# Designing a minibinder against DNA-binding protein HU-beta

The target is DNA-binding protein HU-beta from unclassified Lachnospiraceae.

Target sequence: MDTVNKKEFAYKIAEKGGFYKKDAVKMTELFWETLLDYLSEGKKVNFYGTGHFELKTVKEKEARNPKTGEACIVPEHKKVKFYSSETLTEKIENE

Starting binder sequence: MEEFFRRVERNIRGMSPENARFLSRMLNLARDMHRRQMADLAAIIAAGGPGAERARREQEGRIRRMENFFIDFFNMMIRSFQ

All structures and binding effects described here are predicted by computation, not measured in a laboratory.

## Met66Gln and Met76Phe

In the binder's third helix, Met66 touches target Phe19 and makes a backbone hydrogen bond with target Gly17, while Met76 rests against target Phe47. What happens with glutamine and phenylalanine in their places?

Prediction: binding is stronger, and this mutant becomes the running best. Gln66 keeps the old contacts, and Phe76 reaches target Tyr48 as well as Phe47. A ring plausibly suits this aromatic patch, though either mutation could be responsible.

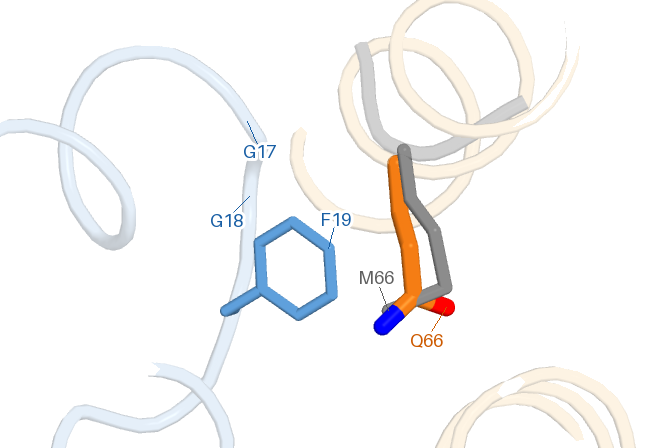
Met66Gln beside target Gly17, Gly18 and Phe19, with the old side chain gray, the new one orange and target residues blue. Dashes in these pictures mark polar contacts in a single prediction; the text counts only contacts that most of the models share.

## Phe69Glu

Binder Phe69, also in the third helix, lies against target Ile13, Gly17 and Phe19. How does glutamate fare here?

Prediction: binding is much weaker than for the running best. Glu69 loses Ile13, and the second helix gives up some hydrophobic contacts too. Burying a charge against nonpolar surface is probably costly.

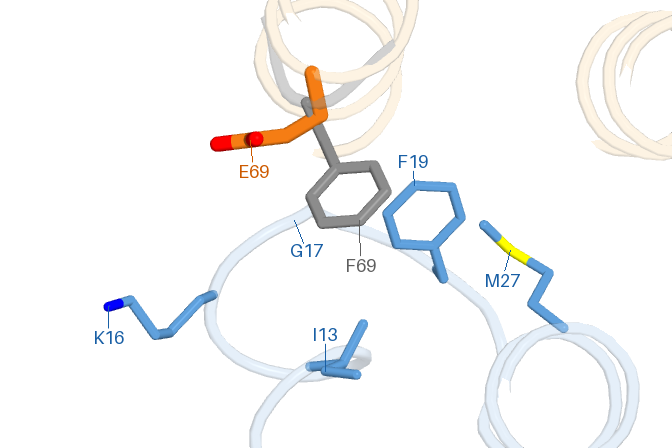
Phe69Glu with target Ile13, Lys16, Gly17, Phe19 and Met27.

## Arg65Gln and Arg79Asp

On the third helix, binder Arg65 covers target Gly17 and Gly18 and hydrogen-bonds to the Glu15 backbone. Binder Arg79 leans on target Tyr48 and hydrogen-bonds to it. What follows from replacing both arginines?

Prediction: the mutant comes out far behind. Gln65 retains only Gly18, and Asp79 has no lasting target contact. Shorter side chains may lack the reach, but their separate costs are unknown.

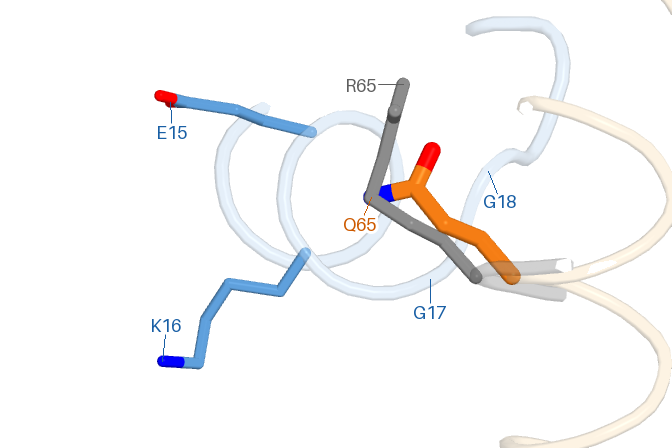
Arg65Gln near target Glu15, Lys16, Gly17 and Gly18.

## Phe69Trp

Binder Phe69 still sits against target Ile13, Gly17 and Phe19. What does tryptophan do in that space?

Prediction: the effect is positive, making this the running best. Trp69 holds those contacts and adds target Met27, which binder Phe70 stops touching. The larger ring likely fills the hydrophobic site more completely.

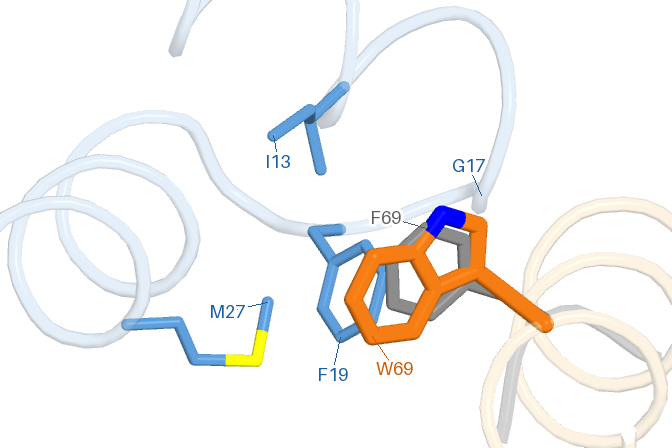
Phe69Trp among target Ile13, Gly17, Phe19 and Met27.

## Glu18Lys and Leu29Met

In the second helix, binder Glu18 contacts target Tyr38 and forms a salt bridge with Lys43, but lies near the like-charged Glu41. Binder Leu29 touches target Lys26. What comes of a charge reversal together with a methionine?

Prediction: this mutant binds more weakly. Lys18 pairs with Glu41, giving up the Lys43 bridge and a backbone hydrogen bond to Tyr38, while Met29 adds target Met27. The new ion pair may be a poor trade, although Met29 could also be at fault.

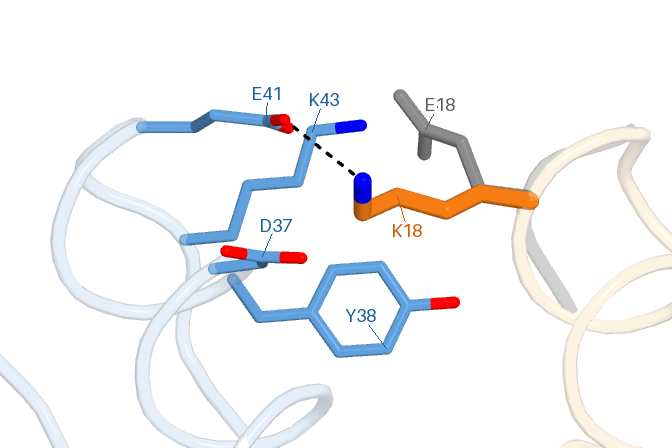
Glu18Lys with target Asp37, Tyr38, Glu41 and Lys43.

## Trp69Leu and Arg79Leu

Binder Trp69 spans target Ile13, Gly17, Phe19 and Met27, and binder Arg79 lies along target Tyr48. How does leucine do at both positions?

Prediction: binding is weaker. Leu79 stays against Tyr48, but Leu69 reaches neither Ile13 nor Met27. That points, tentatively, to an underfilled site at position 69.

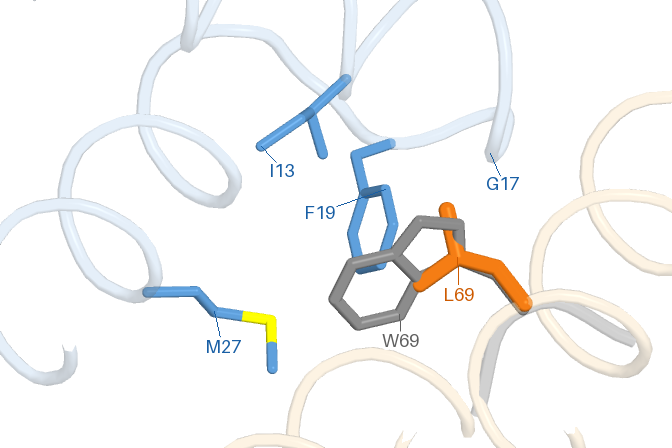
Trp69Leu beside target Ile13, Gly17, Phe19 and Met27.

## Arg65Gln and Ser80Phe

Binder Arg65 covers target Gly17 and Gly18. Near the binder's C-terminus, Ser80 touches target Phe47 and hydrogen-bonds to the Tyr48 backbone. Where do glutamine and phenylalanine leave the design?

Prediction: far behind the running best. Gln65 keeps both glycines and bonds to the backbone of target Glu15 and Lys16. Phe80, however, exchanges the serine's contacts for target Asn46, and binder Phe76 loses Phe47. Bulk at position 80 may disturb this patch, though Gln65 cannot be cleared.

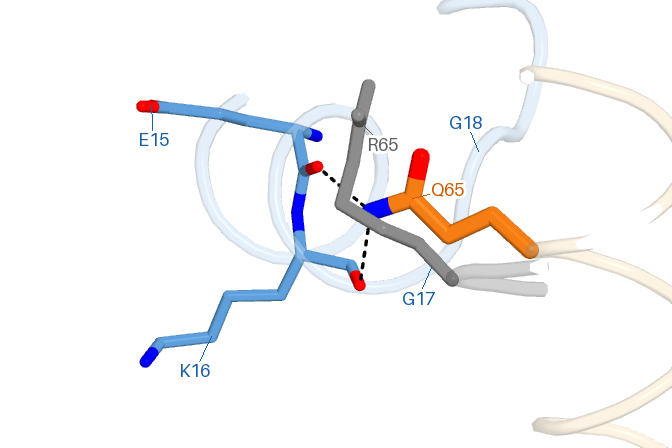
Arg65Gln alongside target Glu15, Lys16, Gly17 and Gly18.

## Phe76Met and Ser80Trp

Binder Phe76 and Ser80 both meet Phe47, in a target strand, and the serine bonds to the Tyr48 backbone. What if the aromatic ring sits at position 80 instead?

Prediction: the effect is strongly negative. Trp80 touches Phe47 and Tyr48 and keeps the hydrogen bond, yet binder Met76 and Met77 are out of steady contact with Phe47. The tryptophan may crowd out its neighbors, and removing Phe76 may add to the cost.

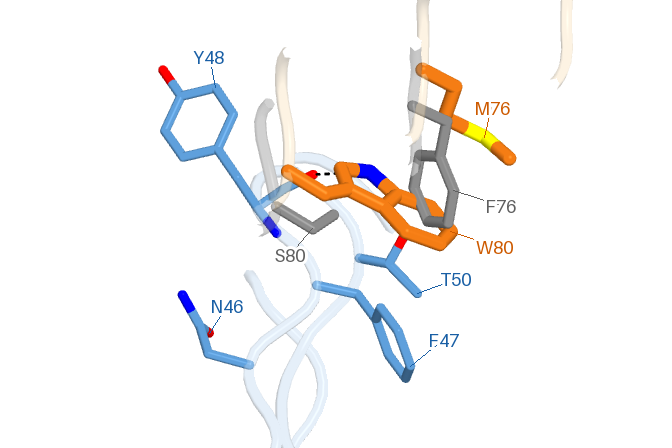
Ser80Trp and Phe76Met with target Asn46, Phe47, Tyr48 and Thr50.

## Met26Phe and Arg79Gln

Binder Met26, in the second helix, faces Met27 and Leu30 on a target helix, while binder Arg79 rests on target Tyr48. What do phenylalanine and glutamine bring?

Prediction: the mutant comes out behind. Gln79 keeps Tyr48 and Phe26 adds target Phe31 and Thr34, but binder Glu18 and Asn19 lose their backbone hydrogen bonds to target Tyr38. The ring may gain its contacts by shifting the helix, though it is not tested alone.

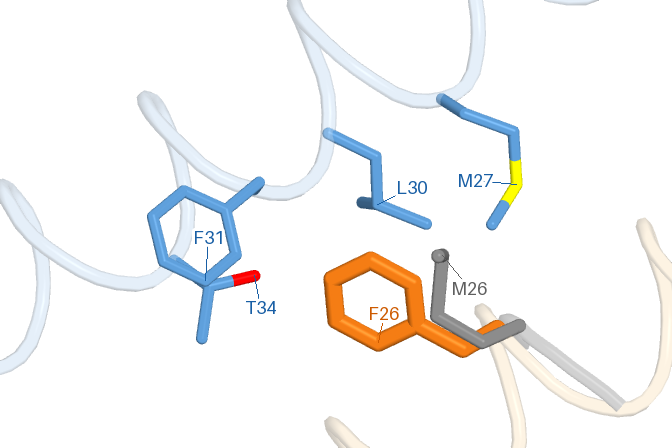
Met26Phe against target Met27, Leu30, Phe31 and Thr34.

## Phe76Leu and Arg79Lys

Binder Phe76 contacts target Phe47, and binder Arg79 contacts target Tyr48. How do these conservative mutations turn out?

Prediction: binding is weaker. Lys79 preserves the Tyr48 contact, whereas Leu76 trades Phe47 for Tyr48. Losing the contact between rings is the likelier cause.

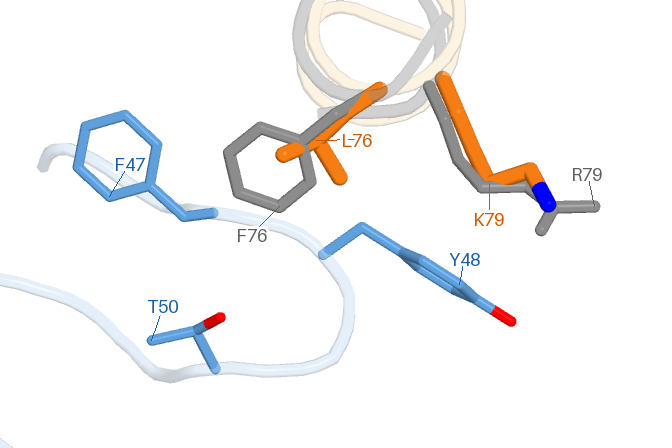
Phe76Leu and Arg79Lys near target Phe47, Tyr48 and Thr50.

## Arg25Lys and Asp40Glu

Along the second helix, binder Arg25 touches target Leu30, and binder Asp40 hydrogen-bonds to target Tyr20. What happens when each changes shape but keeps its charge?

Prediction: binding is about the same, and the running best stays. Lys25 still touches Leu30. Glu40 leaves Tyr20 and binder Gln37 loses its contacts, while binder Gln66 gains a bond to the target Gly18 backbone. The lost contacts seem modest in value, or are offset.

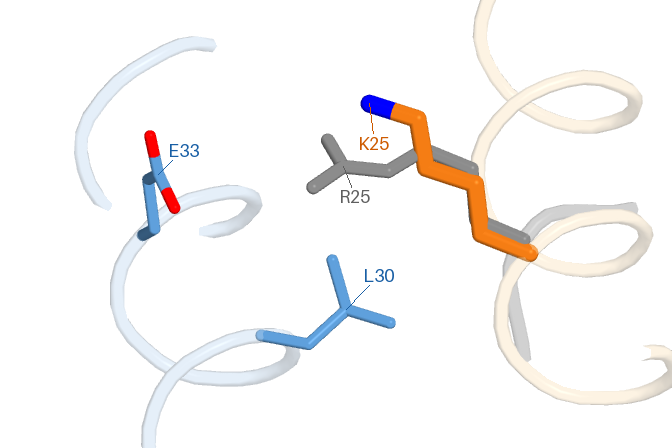
Arg25Lys with target Leu30 and Glu33.

## Glu18Val and Phe70Asn

Binder Glu18 engages target Tyr38 and Lys43. In the third helix, binder Phe70 sits against target Phe19. What results from making the first nonpolar and the second polar?

Prediction: this mutant binds much more weakly. Val18 keeps Tyr38 but cannot form the salt bridge, and Asn70 only grazes Phe19. Either loss could matter, and the pair does not separate them.

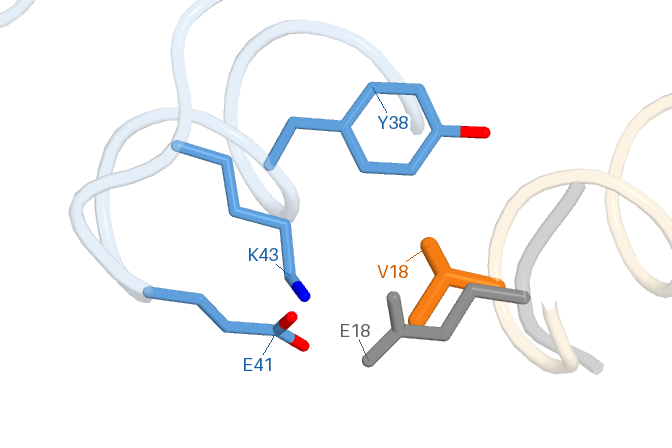
Glu18Val beside target Tyr38, Glu41 and Lys43.

## Arg36His

Binder Arg36, in the second helix, forms a salt bridge with target Asp23 while lying near the positive Lys22. What difference does histidine make?

Prediction: essentially none, so the running best stands. His36 touches target Tyr20 instead. Attraction and repulsion disappear together and perhaps roughly cancel.

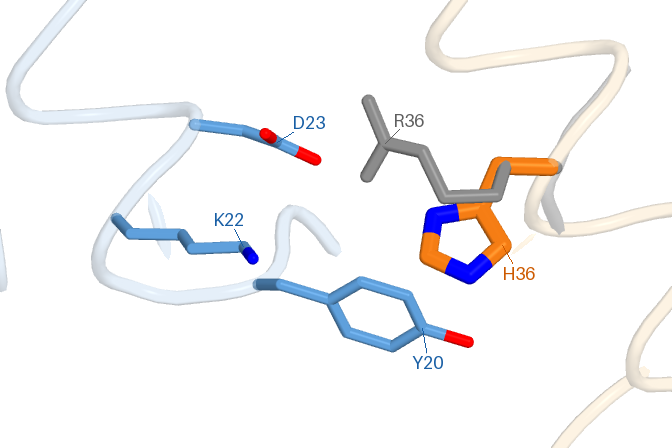
Arg36His with target Tyr20, Lys22 and Asp23.

## Phe73Val

Binder Phe73, in the third helix, makes only glancing contact with target Phe31. How does valine compare?

Prediction: binding is far weaker. Val73 has no steady target contact, and binder Phe22 loses target Leu30 and Phe31. The direct contact seems too slight to explain this, so Phe73 may brace the binder's own hydrophobic face.

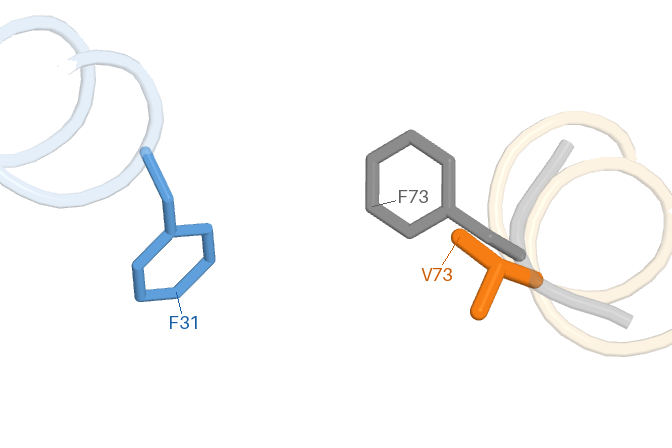
Phe73Val near target Phe31.

## Glu18Ser and Trp69Asn

Binder Glu18 meets target Tyr38 and Lys43, and binder Trp69 occupies the site lined by target Ile13, Phe19 and Met27. What do small polar residues do here?

Prediction: the effect is large and negative. Ser18 hydrogen-bonds to target Glu41 and Asn69 to the target Gly17 backbone, but the Lys43 bridge and the tryptophan's packing are gone. Hydrogen bonds probably cannot repay so much lost nonpolar contact.

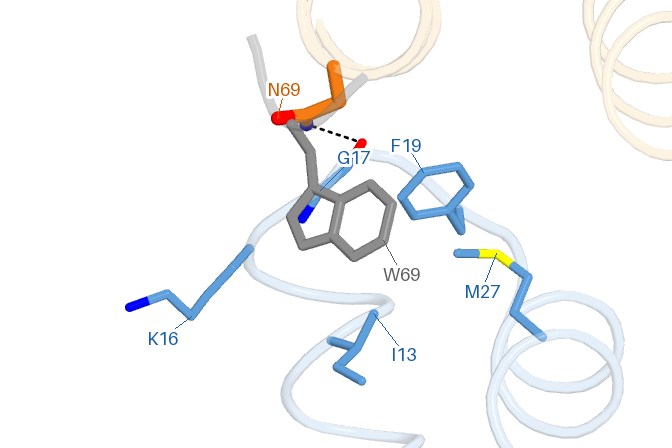
Trp69Asn with target Ile13, Lys16, Gly17, Phe19 and Met27.

## Met26Tyr and Leu29Gln

Binder Met26 lies against target Met27 and Leu30, and binder Leu29 against target Lys26. How do tyrosine and glutamine fare?

Prediction: this mutant falls behind. Tyr26 reaches target Phe31 and bonds to its backbone but loses Met27, and Gln29 only brushes the target. Binder Phe22 loses Leu30, as it does with Phe26, so a ring here may displace its neighbors. Gln29 may share the blame.

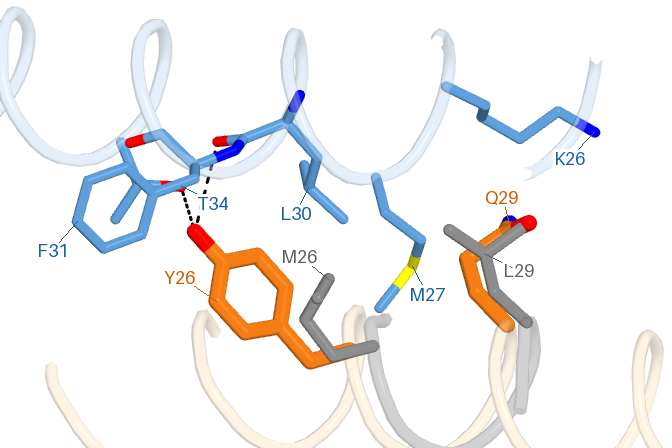
Met26Tyr and Leu29Gln along target Lys26, Met27, Leu30, Phe31 and Thr34.

## Phe76Trp and Arg79Leu

Binder Phe76 rests on target Phe47, and binder Arg79 on target Tyr48. What happens with tryptophan and leucine?

Prediction: the mutant binds more tightly and becomes the running best. Trp76 contacts target Phe31, Phe47 and Tyr48, and hydrogen-bonds to the Tyr48 backbone. Leu79 keeps Tyr48, and binder Phe73 settles against Phe31. The tryptophan, with its broad ring and NH donor, is the likelier source of the gain, though neither mutation is isolated.

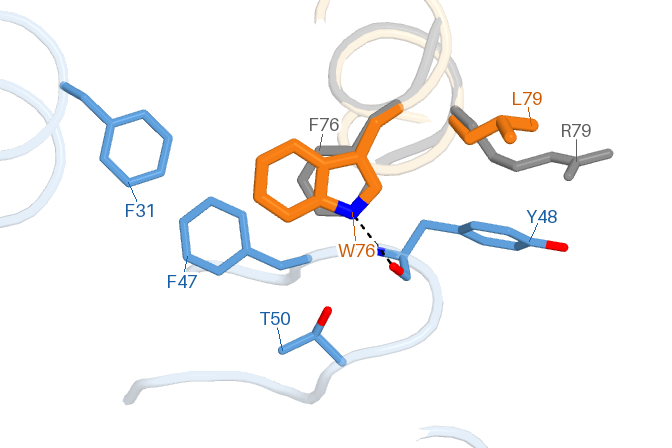
Phe76Trp and Arg79Leu among target Phe31, Phe47, Tyr48 and Thr50.

## Arg25Lys

Binder Arg25 still touches target Leu30. What does lysine do on its own?

Prediction: binding is roughly unchanged, and the mutation is not kept. Lys25 makes the same contact, presumably because both side chains offer a long aliphatic stem.

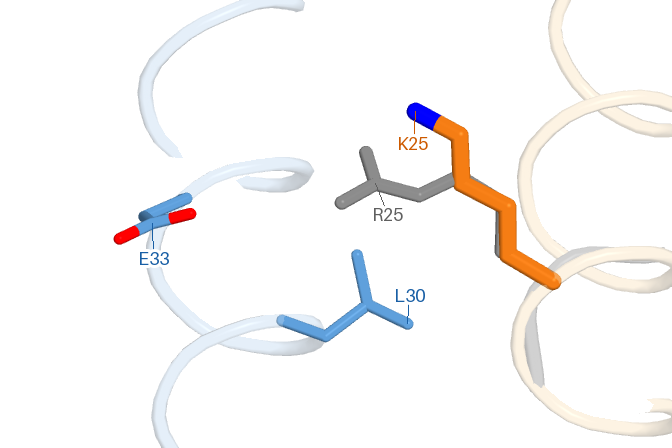
Arg25Lys beside target Leu30 and Glu33.

## What this target wants from a binder

The best design overall carries Met66Gln, Phe69Trp, Met76Trp and Arg79Leu. It comes out far ahead of the start in the prediction, with a confidently modelled interface.

Final binder sequence: MEEFFRRVERNIRGMSPENARFLSRMLNLARDMHRRQMADLAAIIAAGGPGAERARREQEGRIRRQENWFIDFFNWMILSFQ

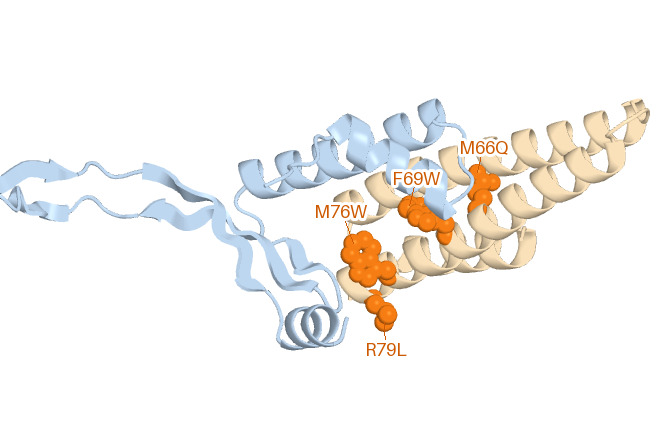
The final complex, with the target pale blue, the binder pale orange and side chains that differ from the start as orange spheres.

The predictions favor large aromatic residues on the binder's third helix. Tryptophan does best at position 69, against target Ile13, Phe19 and Met27, and the best design places another at 76, against target Phe31, Phe47 and Tyr48. Between them, Phe73 is worth keeping, and probably Phe70 too. On the second helix, binder Phe22 and Met26 cover the surface around target Leu30, and Met33 meets target Phe19 and Met27.

Around that core, and on the evidence of paired mutations only, the predictions favor binder Glu18 near target Tyr38 and Lys43, Arg65 over the target's glycines, a small serine at 80, and a side chain at 79 that reaches target Tyr48. Binder positions 25, 36 and 40 tolerate the substitutions tried.

The predictions argue against charged, polar or smaller residues at binder position 69 and against shrinking 73 or 76. Less certainly, they disfavor rings at 26 and 80, where new contacts come with losses among the neighbors.